# Tuning a minibinder against a SAF domain protein

The target is a SAF domain-containing protein from Alphaproteobacteria. Its binding site combines short strands with loops, mixing hydrophobic side chains with charged and polar ones. The binder is a helical miniprotein of 63 residues.

Target sequence: MPLVEPAFILIHPLDNVLVCCRHCEPGLAVQIDGVCETLREPIGVGHKIARRPLAPGESVVKYGAPIGSVTVAVPTGGHVHGHNMRSDYLDSHTRQTANLREETQ

Starting binder: PTAKDRRSALILLIVAKVNNGVKVTDKEKRRLARLVKDVGKLSGPEAIEFHKFAKKLLKRVNQ

A model of the two together, with the target as the first chain:
Amino acid sequence: MPLVEPAFILIHPLDNVLVCCRHCEPGLAVQIDGVCETLREPIGVGHKIARRPLAPGESVVKYGAPIGSVTVAVPTGGHVHGHNMRSDYLDSHTRQTANLREETQ
Amino acid sequence: PTAKDRRSALILLIVAKVNNGVKVTDKEKRRLARLVKDVGKLSGPEAIEFHKFAKKLLKRVNQ
């Protein structure tokens, strides 16, 4: 296959994160909106990296919709995951399925 | 690999095929339909939005 598939894709134009398509090791150079960044940690399939710098409390947009917020500043290319991201105000949504609400996507 | 990882991998494979004009197989369409059903049982904001996206993707690949 002569075409090289990108390691990260933008799922929706409004997203401020990119989604990992294949396991990536630290040191991999990636293009993010035409800017080259170097990954600082291993990134697993389906995980997110910041498309641009995200400020503490800023919403994470994936699939074109807010899915949570970062809890600390995350630089471009930085891993966005459970260690630095939390749900926003969804307590009323989750009460009805409490036993299932712990799994995230 | 977790269930979340497997679901993500399938969605990313299908999105990549659609973006590159590669035909999505009937097996992949069946796996996507199963994914839509399974994710519809999950809660939380990311799961809700993932489910909506997966349903739209399923409709797109079935036409």

At the start, binder helix 1 lies against target I9, V19 and C21 and touches the target's C-terminal tail, while helix 3 covers target K62, Y63, A65 and I67. Each mutant is built on the running best and compared with it. All structures and binding effects here are computed, and would take experiments to confirm.

## 1. E46->S

Predicted binding with E46->S worsens. The binder's glutamate, on helix 3, forms salt bridges with target K48 and K62 and rests against I67 and Q105. Serine has neither its charge nor its reach, a plausible cause, although the mutant cannot be placed reliably enough to read its contacts.

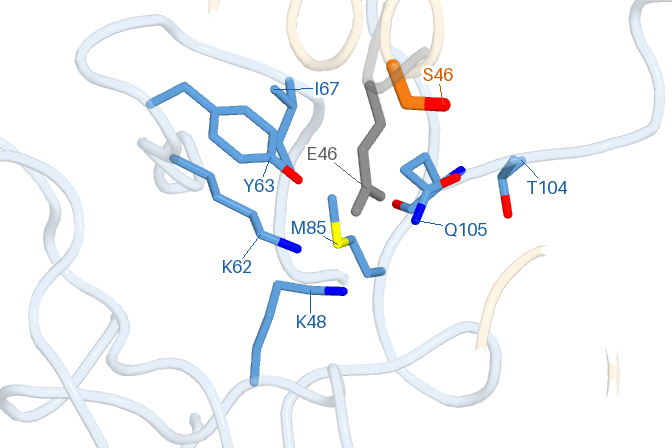
E46->S overlaid on the earlier pose, with the old side chain gray, the new one orange and target residues, including K48, K62 and I67, blue. These views use one predicted model apiece and draw its polar contacts as dashes; some don't hold up in repeat predictions, and the text doesn't count them.

## 2. E49->A

E49->A, when placed in the running best, shifts predicted binding very favorably. The glutamate on helix 3 lies against target A65 and I67, whereas alanine settles against Y63. Binder R7 and E46 lose touch with target Q105, and binder P45 leaves target S87. The gain may come from removing a sizable charged group from a nonpolar surface. This mutant becomes the running best.

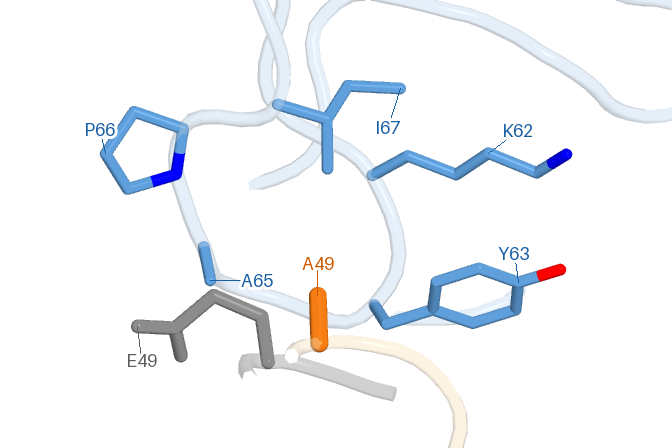
E49->A beside target Y63, A65 and I67.

## 3. E46->V

Versus the running best, E46->V is predicted to bind far worse. Valine keeps the contact with target I67 but cannot form the salt bridge to K62. The binder also shifts, and its P45 comes away from I67. Hydrophobic contact alone seems a poor substitute for the charge pair.

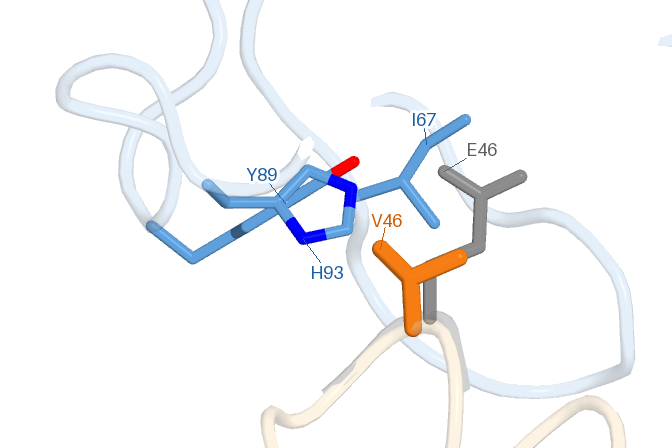
E46->V near target I67, Y89 and H93, with the old binder overlaid on the new pose.

## 4. N19->F

The N19->F mutant's predicted affinity is lower than that of the running best. The asparagine on helix 1 only grazes target L10, and the larger ring merely brushes L10 and I11 as the binder changes position. It apparently finds nowhere to bury itself, though such light contacts do not fully explain the loss.

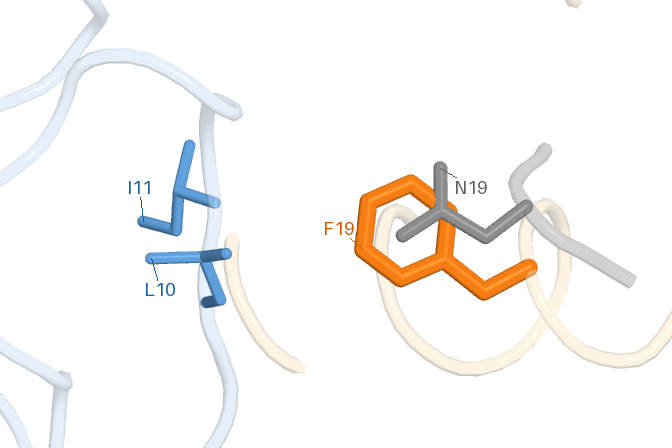
N19->F beside target L10 and I11.

## 5. L42->A

Introduced into this binder, L42->A is a setback for predicted binding. The position lies in the loop before helix 3, and neither leucine nor alanine makes lasting contact with the target here. The contacts offer no explanation, though leucine may help shape the binder's own loop.

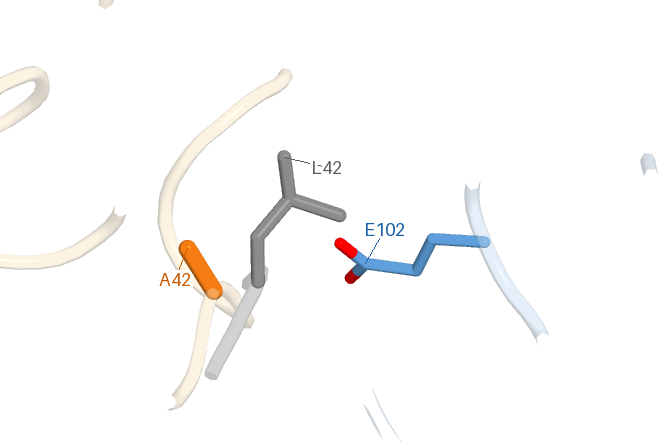
L42->A near target E102, with the old binder overlaid on the new pose.

## 6. A16->W

Modelled binding with A16->W improves. Alanine on helix 1 reaches only target E5. Tryptophan spreads along L3, V4, E5 and P6 near the target's N terminus, and the binder adjusts its position. The broad indole ring probably covers loop surface that a methyl group leaves exposed. The edit joins E49->A in the running best.

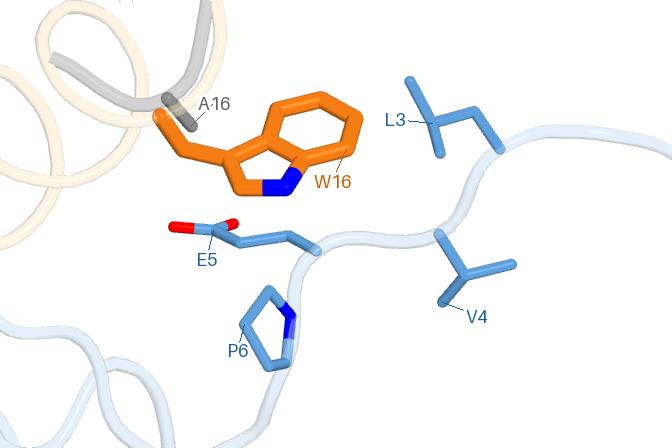
A16->W alongside target L3, V4, E5 and P6.

## 7. A49->F

Placed in the running best, A49->F shifts computed binding unfavorably. Phenylalanine keeps the contact with target Y63 and adds A65 and I67, but the binder moves and its P45 loses I67. Since alanine also outperforms glutamate here, a small side chain may be what lets helix 3 sit well.

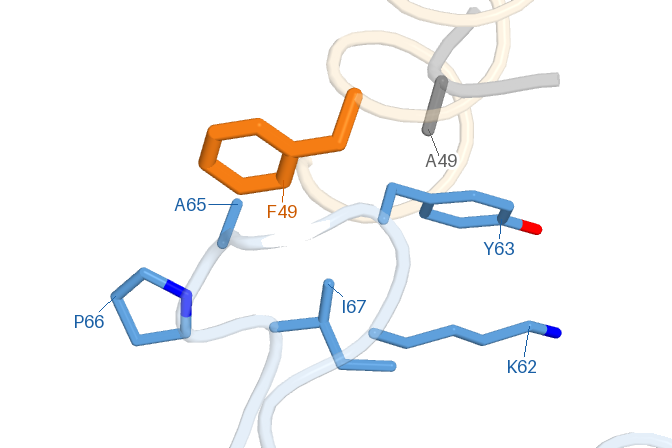
A49->F beside target Y63, A65 and I67.

## 8. V15->M

Against the running best, V15->M is expected to bind far worse. Valine on helix 1 rests on target I9, while methionine meets target I11 instead. Both side chains are hydrophobic, so shape is the likely issue: a long, flexible chain may fit poorly where a compact, branched one sits comfortably.

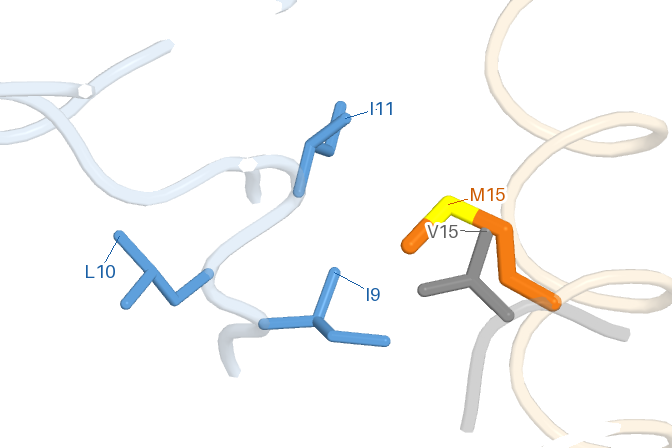
V15->M with target I9, L10 and I11.

## 9. A9->M

The A9->M mutant's computed affinity seems about the same as that of the running best. Methionine on helix 1 turns a glancing contact with target V45 into a firmer one, while target I9 trades binder V15 for W16. These changes bring no clear net benefit, and alanine stays.

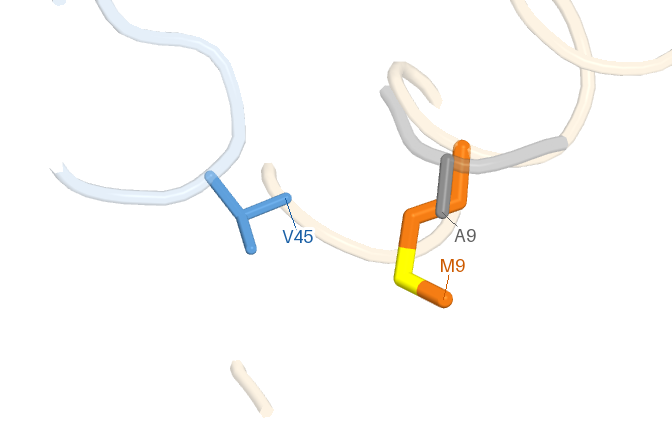
A9->M next to target V45.

## 10. E46->P

In this binder, E46->P is a major setback for predicted binding. Proline still touches target I67, but the salt bridge to K62 is gone. Proline also constrains the backbone, though the similar result with valine suggests that losing the charge pair is damaging enough.

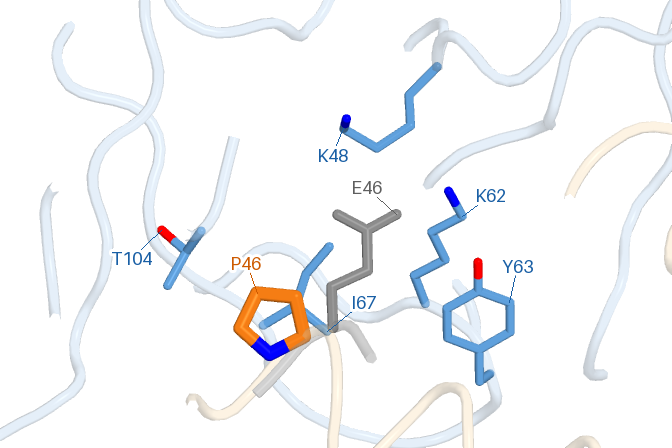
E46->P among target K48, K62, Y63 and I67.

## 11. E46->Y

Predicted binding with E46->Y worsens sharply. Tyrosine replaces the salt bridge to target K62 with a hydrogen bond and touches Y63, I67, E103 and Q105. Elsewhere, binder W16 loses target V4, binder P45 loses I67 and binder A49 loses Y63. The neutral, bulky ring seems to make its contacts at the expense of both the charge pair and the wider fit.

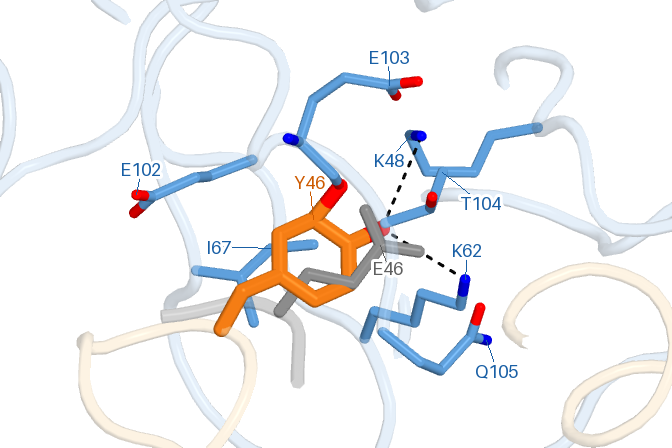
E46->Y with target K62, I67, E103 and Q105.

## 12. L13->H

L13->H, when placed in the running best, leaves modelled binding about where it was. Leucine on helix 1 only skims target E5, and histidine forms a hydrogen bond to it. Such bonds often gain little at a surface, where they replace bonds to water, and that may apply here. The edit is not kept.

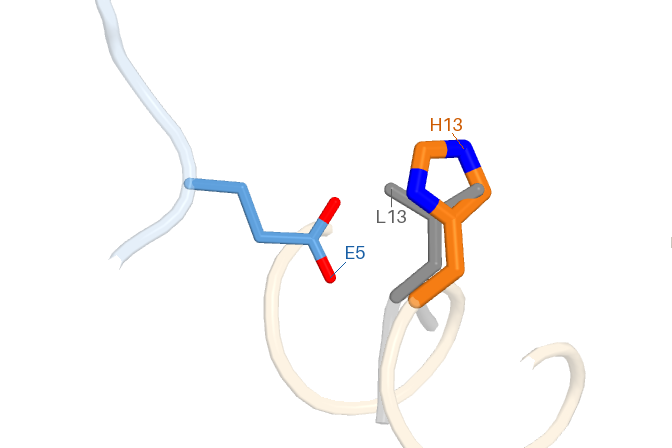
L13->H next to target E5.

## 13. W16->S

Versus the running best, W16->S is predicted to bind worse. Tryptophan's coverage of target L3 through P6 shrinks to a faint touch on E5, and the binder shifts. Serine and alanine both trail tryptophan, supporting the idea that this loop rewards a broad side chain.

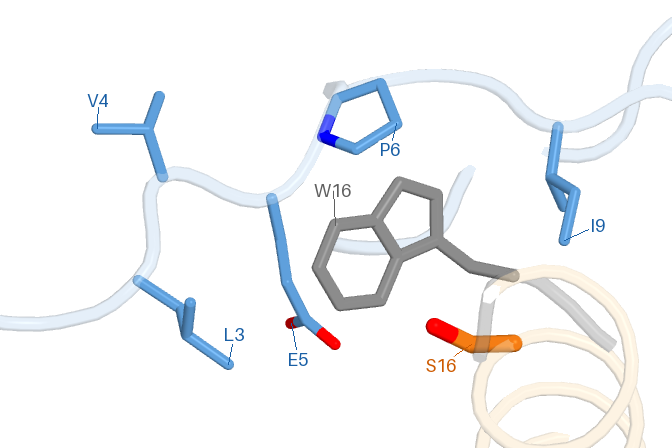
W16->S alongside target L3, V4, E5, P6 and I9.

## 14. P45->Y

Compared with the running best, the P45->Y mutant has a lower predicted affinity. Proline, at the start of helix 3, touches target I67 and Y89. Tyrosine lies against Y89 and hydrogen bonds to its backbone, but gives up I67. The new bond may not repay that loss, and proline is also well suited to a helix's first turn.

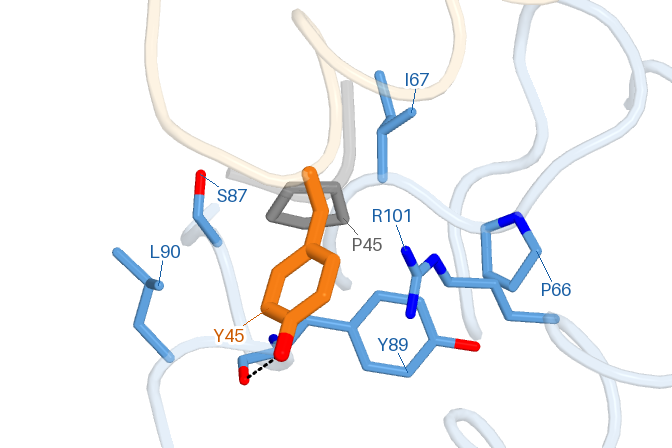
P45->Y near target I67, S87 and Y89.

## 15. V15->A

Introduced into the running best, V15->A is a large setback for computed binding. Alanine loses target I9 and finds no stable replacement. Binder W16 picks up I9, while binder P45 loses target Y89. Taken with the methionine result, this suggests that position 15 needs roughly valine's size and shape.

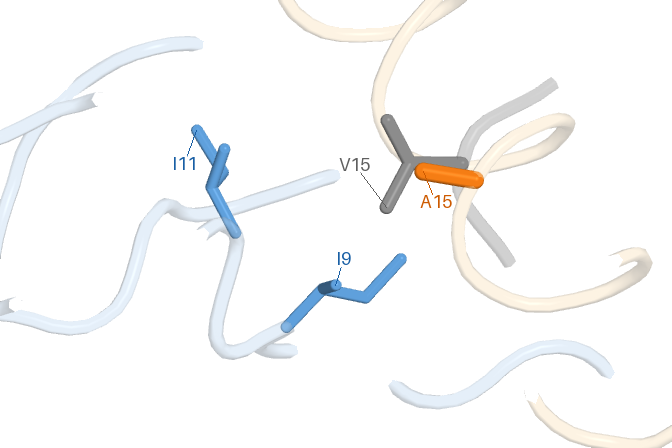
V15->A with target I9 and I11.

## 16. E46->D

Modelled binding with E46->D worsens greatly. Aspartate keeps the negative charge but is one methylene shorter. It makes no salt bridge to target K62 and only brushes Y63 and I67, while binder P45 and A49 lose I67 and Y63, respectively. The charge appears to help only with glutamate's reach.

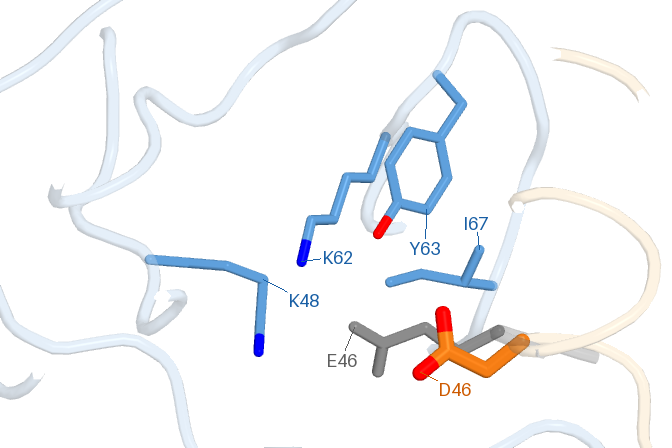
E46->D among target K48, K62, Y63 and I67.

## 17. L12->A

L12->A, placed in the running best, shifts predicted binding strongly for the better. Leucine on helix 1 contacts target I9, I11, V19 and C21, and alanine keeps all but C21. Binder S8 now hydrogen bonds to target K62 and Y63, and binder D5 meets target G46, although binder V15 loses I9.

Leucine may act as a wedge, with the smaller residue letting the early part of the helix settle against the target. The edit is carried forward with E49->A and A16->W.

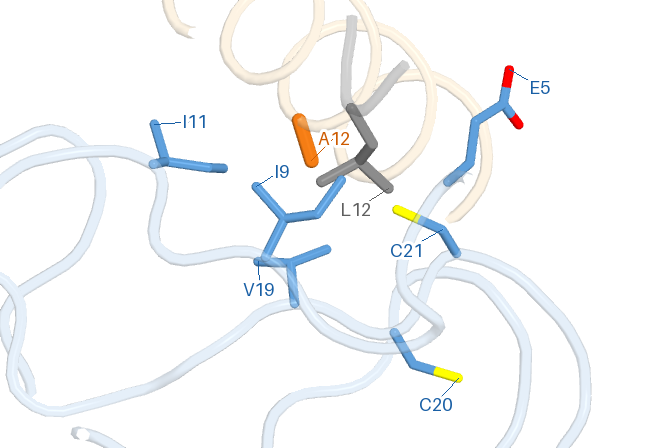
L12->A facing target I9, I11, V19 and C21.

## 18. D5->E

Versus the running best, D5->E is expected to bind about equally well. The longer side chain on helix 1 keeps the contact with target G46 and reaches H47, forming a hydrogen bond. The cost of ordering a more flexible chain may cancel that gain. Aspartate stays.

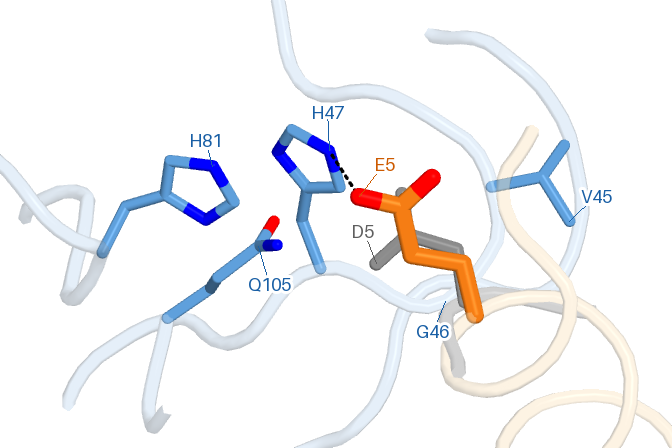
D5->E near target V45, G46 and H47.

## 19. S43->T

Seemingly, the S43->T mutant's predicted affinity is about that of the running best. Serine, in the binder's loop, touches target L100 and shares a backbone hydrogen bond with R101. Threonine makes only light contact with target Y89, R101, E102 and E103. Losing that bond costs little, perhaps because the target's tail is adaptable. The edit is not kept.

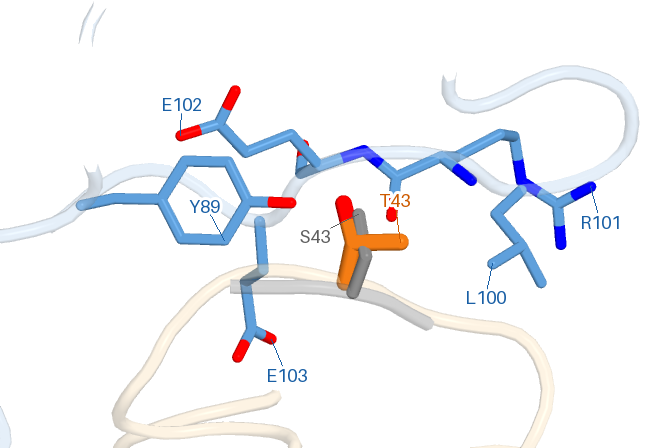
S43->T near target Y89 and L100 through E103.

## What this target wants

The best design overall is L12->A + A16->W + E49->A. It is predicted to bind far better than the start, and its interface is modelled with confidence.

Final binder: PTAKDRRSALIALIVWKVNNGVKVTDKEKRRLARLVKDVGKLSGPEAIAFHKFAKKLLKRVNQ

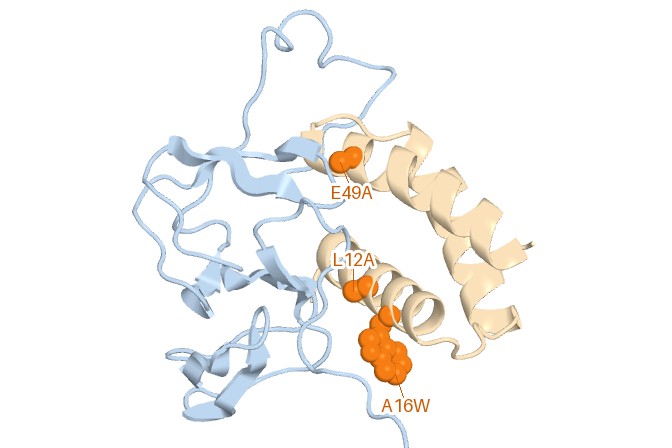
The final complex, with the target pale blue, the binder pale orange and the side chains that differ from the start as orange spheres.

On helix 3, the predictions favor glutamate at binder position 46, with the charge and length to pair with target K62. Serine, valine, proline, tyrosine and aspartate all fall short. Nearby, they favor proline at 45, against target I67 and Y89, and alanine at 49, against Y63. Binder F50 and F53 also meet Y63, though neither is varied.

On helix 1, they favor a small residue at 12 over target I9, I11 and V19, accompanied by hydrogen bonds from binder S8 to target K62 and Y63. Position 15 does best with compact, branched valine, which ends up against target I11, and position 16 with a broad tryptophan along the target's N-terminal loop.

The predictions argue against bulk at binder positions 12 and 49, phenylalanine at 19, tyrosine at 45 and trimming L42 to alanine. Extra hydrogen bonds from positions 5 and 13 make little difference. Overall, they favor a binder that keeps the salt bridge to target K62 and matches each side chain to the room available.